Mutating a minibinder against a bacterial acetyltransferase

The target was a bacterial acetyltransferase: MTAADGAEIYNPAPMRLGSHFILSQDGFLCGATHDYDDPAFPLLAYAMEFGAYGWVCARASVAPGVSMGEGAVLGLGSVATHTLEPWTVYAGSPAVRIKNRRRPPA

The starting minibinder was: SRKLSLNNEADRAEIARLVRAEIETLRQQPPDEYMRNMIKYAKEVVSLVESGKLTLKDIAGDDEDEPPEKQPALSMLAGLVKPQ

Co-folded model of the target and the binder:
């Protein structure tokens, strides 16, 4: 996997990153939030998986508990709030499915 | 979120700058034919943006005859660029 300048990974729970996974400049993978409804304000940490050839483009963020399938793309400056399907391009904030990503030939 | 216009020179320069940052990130991957082709197509996207030739149709389209590496180089712009 590759993490570019300014990229941040916050993973208090396990996070798996597949081969050739790309986290681009200023990208952010967030593995935890807090339960704001509990007076103790506890940390809620989520295991996350990022499949091989997944690509979080520059300035994009992945919310806690969101995973990415193999070959999934999160476009420039996008925010993923739901798990991304394999070989699918998502964009926007919140990110929505834009199109399938065609797989390279075997 | 602030989206960028393909019809605005300053916005085209900003798009090109972001795609160039992606090219540098892609170069950090172990090289193989797929990664080399992705970099090649990302460079073509920079050229089209800077010359004012990139269209919304290019970004939205899915041309079955194009190599699969070209699609993500174009599609990564979809959330960044204004419709119209």
């Amino acid at each position: 996997m590759t993490a570019a300048d300014g990229a941040e990974i916050y993973n208090p729970a396990p996070m798996r990153l597949g081969s050739h996974f790309i986290l681009s400049q200023d990208g952010f993978l967030c593995g935890a939030t807090h339960d704001y409804d509990d007076p103790a304000f506890p940390l809620l940490a989520y295991a996350m998986e990022f499949g091989a050839y997944g690509w979080v483009c520059a300035r994009a963020s992945v919310a806690p508990g969101v995973s990415m399938g193999e070959g999934a793309v999160l476009g420039l400056g996008s925010v993923a709030t739901h798990t991304l399907e394999p070989w699918t391009v998502y964009a926007g904030s919140p990110a929505v499915r834009i199109k399938n990503r065609r797989r390279p030939p075997a | 979120s602030r989206k960028l216009s393909l019809n605005n020179e300053a916005d085209r320069a900003e798009i090109a700058r972001l795609v160039r940052a992606e090219i540098e990130t892609l170069r950090q991957q172990p090289p193989d034919e797929y990664m080399r082709n992705m970099i090649k197509y990302a460079k073509e996207v920079v050229s089209l943006v800077e010359s004012g030739k990139l269209t919304l149709k290019d970004i939205a389209g899915d041309d079955e005859d194009e190599p699969p590496e070209k699609q993500p180089a174009l599609s990564m712009l979809a959330g960044l660029v204004k419709p119209q």

All structures here were computed, and every effect on binding is a prediction drawn from them rather than a measurement.

The first trial made the binder mutations Q29F + M76I. Q29, in a loop, hydrogen-bonded to the target's T2 and F21 backbone and lay against H20 and I22. M76, in helix 4, nestled against the target's W55, C57 and L76, with a backbone hydrogen bond to that leucine. The pair came out behind in the prediction, with no reliable pose. Phenylalanine cannot make glutamine's side-chain hydrogen bonds, and branched isoleucine is less adaptable than methionine, so either could have been responsible.

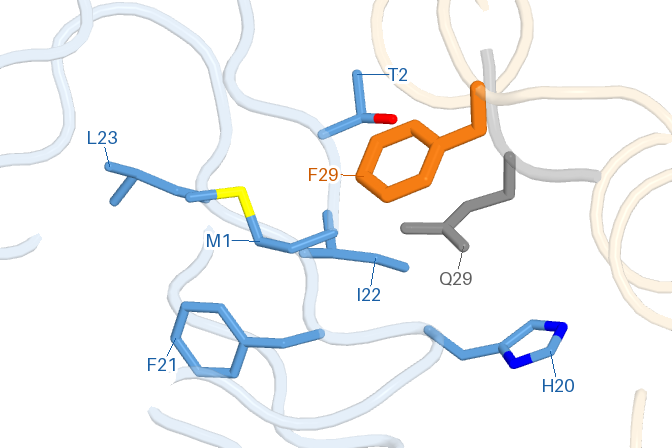
Q29F near target T2, H20, F21 and I22, with the old side chain gray, the new one orange and target residues blue. Here and below, any dashes link polar atoms that lie close in one sampled model; the text follows the consensus of the predictions, so the two can differ.

Next came M38R + G79R. M38, in helix 2, rested on the target's W55, while G79, in helix 4, grazed the target's A91 and G92. By the model, this variant was far less likely to bind, and its placement was uncertain. Arginine may have spoiled a nonpolar contact at 38, crowded the interface at 79, or both.

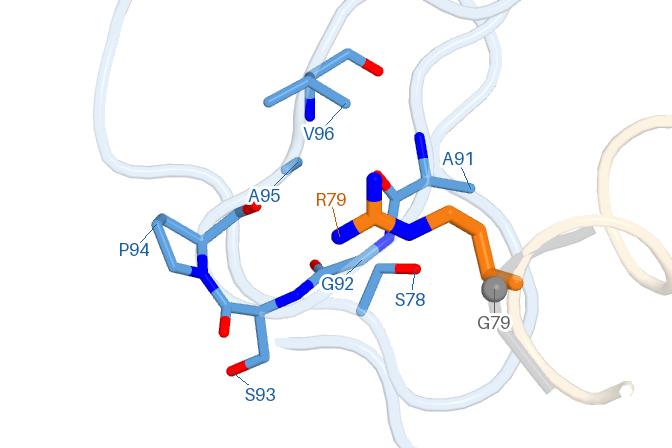
G79R, overlaid on the parent's pose, near target S78, A91 and G92.

L77V shortened a helix 4 leucine that only brushed the target's L76. It fell far behind in the prediction and gave no dependable pose. So light a contact hardly explains the loss, though valine's weaker preference for helices might.

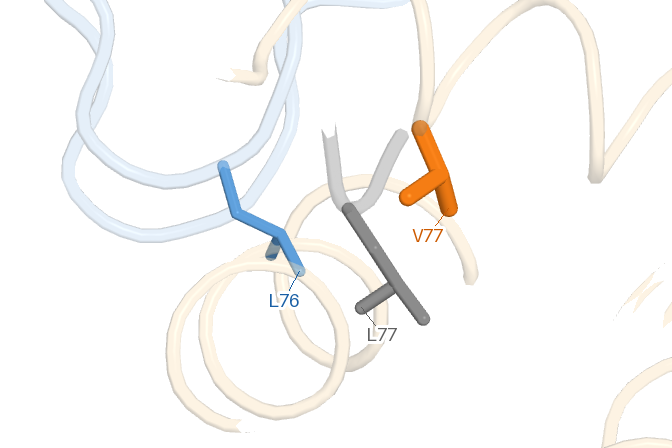
L77V beside target L76, shown in the parent's pose.

The fourth trial combined D32Y + M76E, changing a loop aspartate at the edge of the target's H20 and the methionine lying on target W55, C57 and L76. The model rated binding much less likely and could not settle on a complex. A charge against that nonpolar patch was a plausible cause, although the tyrosine could also have contributed.

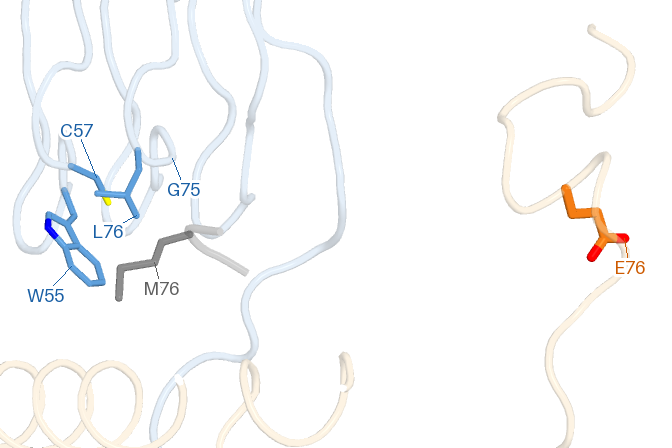
M76E from the double mutant, overlaid on the parent's pose near target W55, C57 and L76.

M76E was then tried alone, at the same contact with target W55, C57 and L76. It came out behind the parent sequence in the prediction, again without a trustworthy pose. This mutation was therefore unfavorable by itself, probably because a carboxylate is costly to pull out of water and press against nonpolar groups.

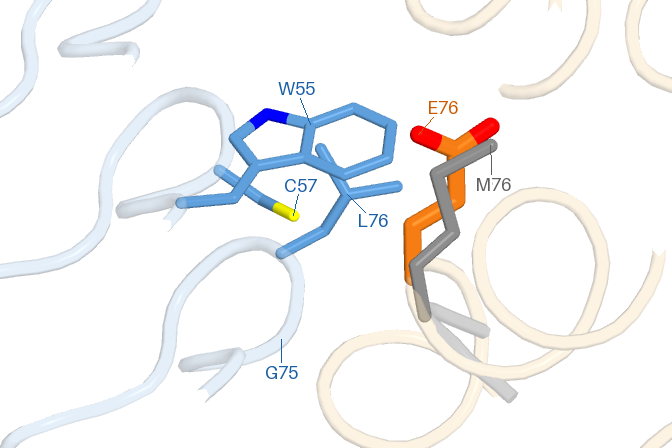
M76E alone, with target W55, C57, G75 and L76.

E14S + L80T altered a helix 1 glutamate that formed a salt bridge with the target's R59 and a helix 4 leucine that leaned on the target's L76. Binding became less likely, by the model, and the new contacts were uncertain. Serine gives up the charge and threonine offers less nonpolar surface, but their effects could not be separated.

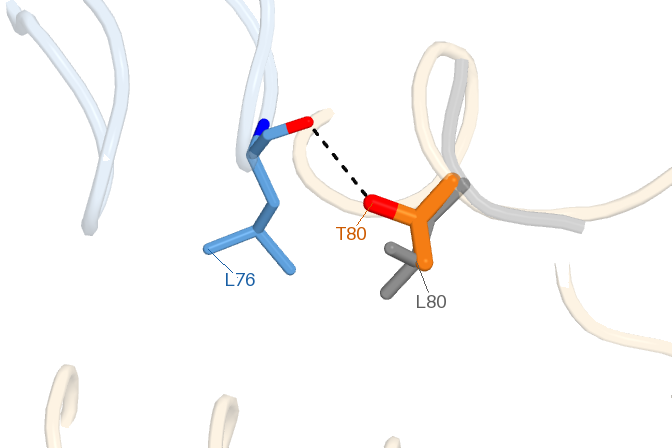
L80T next to target L76.

L80E put an acid in place of that same leucine against the target's L76. The prediction placed it behind, with no clear binding arrangement. Both replacements tried at 80 were more polar than leucine, consistent with a need for hydrophobic contact there.

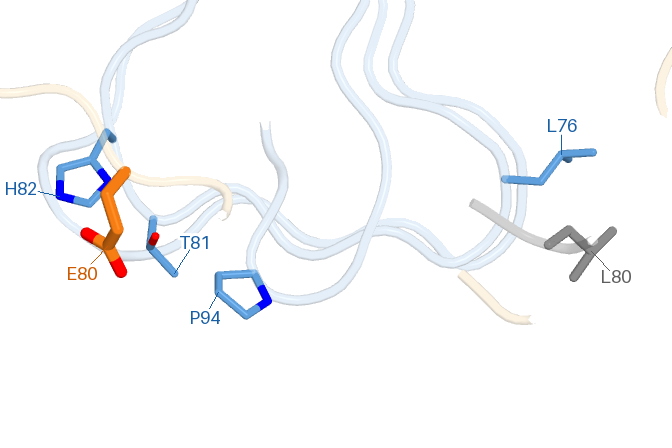
L80E in the parent's pose, with target L76, T81, H82 and P94.

The eighth trial was I59K + M76K. I59, in helix 3, hydrogen-bonded through its backbone to the target's K99, and M76 covered the patch around target W55. The variant was far less likely to bind, by the model, and could not be placed reliably. Every variant lacking M76 had now lost ground, suggesting that a flexible, uncharged chain suited the site. Lysine at 59 might also have disturbed the binder's fold or repelled target K99.

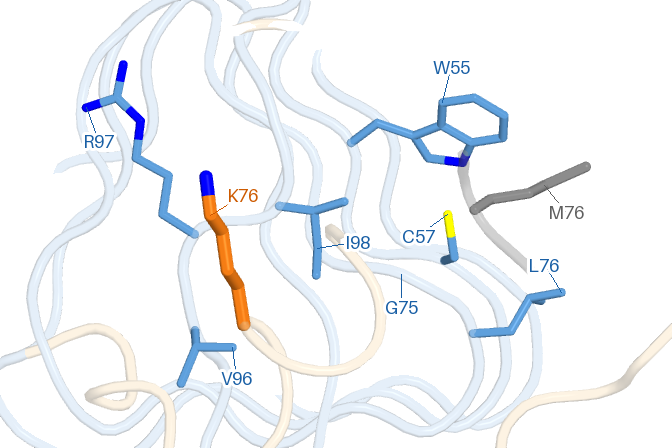
M76K superimposed on the parent's pose, near target W55, C57, L76 and I98.

P67E replaced a loop proline that made only glancing contact with the target's R102. It came out far behind in the prediction, leaving no credible pose. The contacts did not explain this, but proline's rigidity may have held the loop in a useful shape.

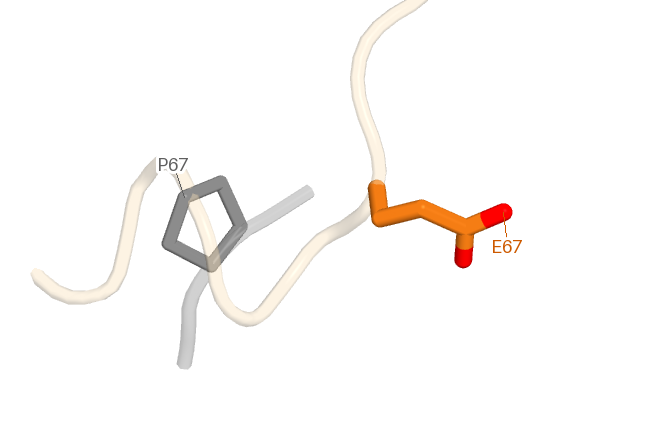
P67E in the parent's pose, with no target residue close enough to draw.

E22Y changed a helix 1 glutamate that hydrogen-bonded to the target's S24, W55 and A58 backbone while lying against W55, C57 and L76. The model found binding far less likely and offered no firm pose. Tyrosine was probably too bulky for the site and unable to reproduce the carboxylate's hydrogen bonds.

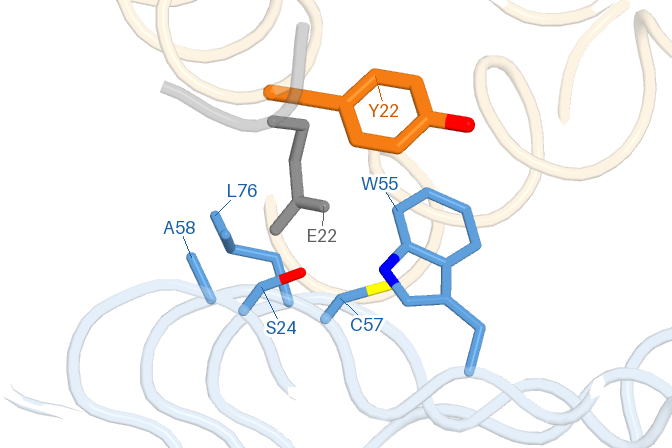
E22Y among target S24, W55, C57, A58 and L76.

The eleventh trial, still on the starting sequence, was L56W + E66R. L56, in helix 3, had no consistent target contact, and E66, in a loop, hydrogen-bonded through its backbone to the target's R102. The pair came out far ahead in the prediction and became the parent sequence. Neither new residue touched the target steadily, and the binder's Q71 lost its hydrogen bonds to the backbone of target N100 and R102, so the contacts did not account for the gain. Tryptophan may have improved the binder's internal packing, or arginine may have eased repulsion within an acidic loop, but neither was tested alone.

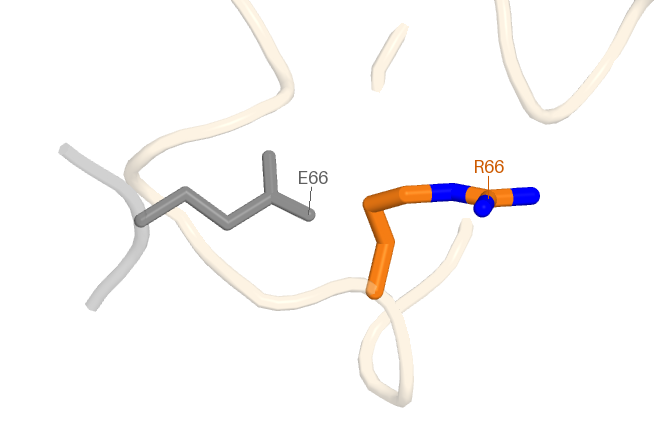
E66R with the old and new binders superimposed, and no target residue near enough to show.

On this new parent sequence, P30Y replaced a loop proline that skimmed the target's H20. By the model, it was much less likely to bind, and no convincing pose emerged. The large ring might have crowded the interface, or the loop might have needed proline.

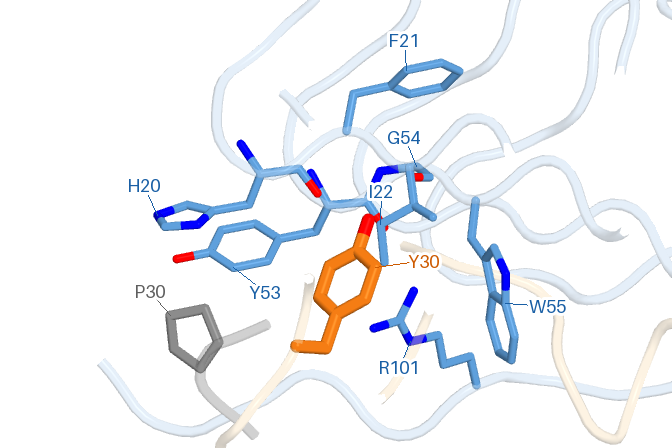
P30Y overlaid on the parent's pose, near target H20, I22, W55 and R101.

P30T tried a smaller, polar residue at the same light contact with target H20. It too landed far behind in the prediction, with its placement unresolved. Since such different side chains fared alike, losing proline's backbone constraint seemed a better explanation than bulk.

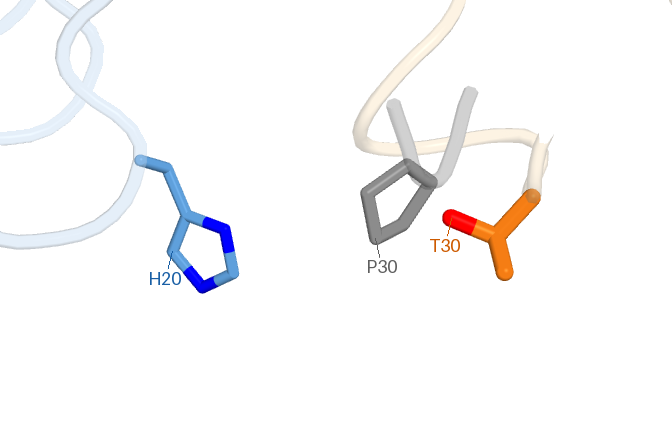
P30T beside target H20, shown in the parent's pose.

A78L enlarged a helix 4 alanine that, in this parent sequence, just reached the target's A91. The model judged it far less likely to bind. Yet the leucine settled against the target's I98, and the binder's R66 gained a backbone hydrogen bond to target R102. These added contacts left the loss unexplained, a reminder that touching more of the target need not improve a design.

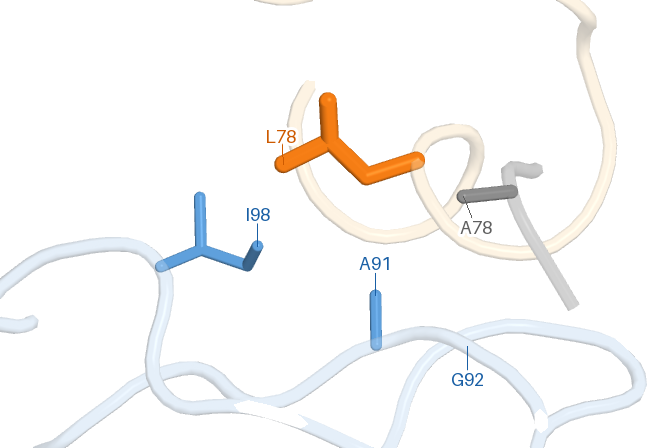
A78L with target A91, G92 and I98.

P72V changed a helix 4 proline that had rested on the target's W55 in the starting design but had no persistent contact in the current parent sequence. It came out ahead in the prediction and was carried forward. Valine fitted against the target's W55 and R101. Elsewhere, the binder's A60 regained a backbone hydrogen bond to target K99, and its P68 again met target R102. A compact nonpolar side chain plausibly suited the tryptophan ring and the arginine's hydrocarbon stem, and removing proline may also have let the helix adjust.

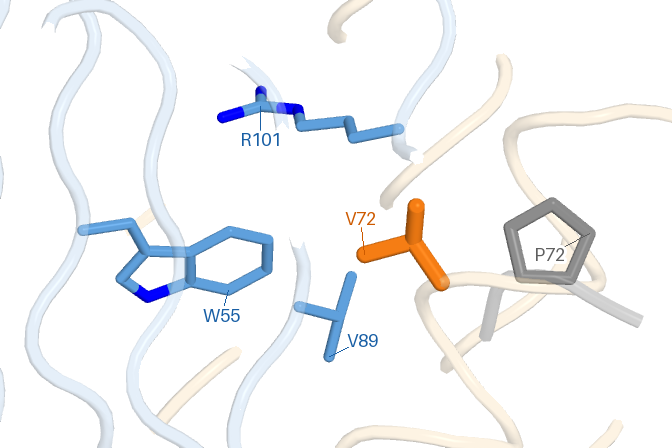
P72V with the binders superimposed, near target W55, V89 and R101.

K43E + A78Q reversed the charge of a helix 2 lysine with no regular target contact and lengthened the alanine that now lay against the target's I98. The variant was about as likely to bind, by the model, so the parent sequence stayed. Glutamine kept the I98 contact, while the binder's T25 lost touch with target S24, and its A60 and G61 lost their backbone hydrogen bonds to target K99. Size alone thus seemed unlikely to explain the A78L result, although K43E could have masked a cost.

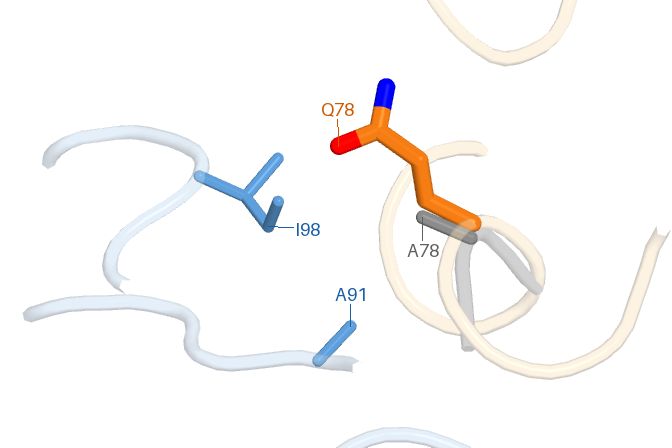
A78Q with target A91 and I98.

The best design overall carried L56W + E66R + P72V and finished far ahead of the start in the prediction, with a confidently modeled interface. Its sequence was: SRKLSLNNEADRAEIARLVRAEIETLRQQPPDEYMRNMIKYAKEVVSLVESGKLTWKDIAGDDEDRPPEKQVALSMLAGLVKPQ

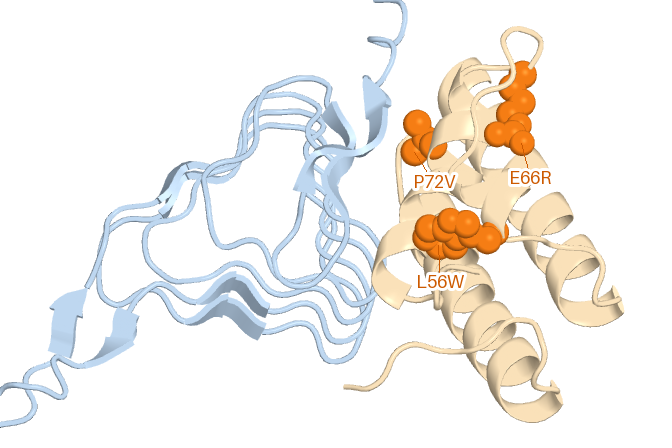
The final complex, with the target pale blue, the binder pale orange and the side chains changed by L56W + E66R + P72V as orange spheres.

The predictions favored a binder that covered the target's W55, C57 and L76 patch with nonpolar side chains: flexible M76, compact V72, and L26, M38, L77 and L80 around them. They also favored glutamate at binder position 22, hydrogen-bonding to target S24, W55 and A58. Around this center, the binder's E14 and D62 formed salt bridges with target R59 and K99, and its Q29 and Y34 hydrogen-bonded to target T2 and R101, though none of these was tested alone.

Beyond the main contacts, the model preferred a binder that kept P30 and P67 and carried W56 and R66 together. The changes to avoid, on these predictions, were charged residues at binder positions 76 and 80, tyrosine at 22, valine at 77, leucine at 78, and the loss of either of those loop prolines.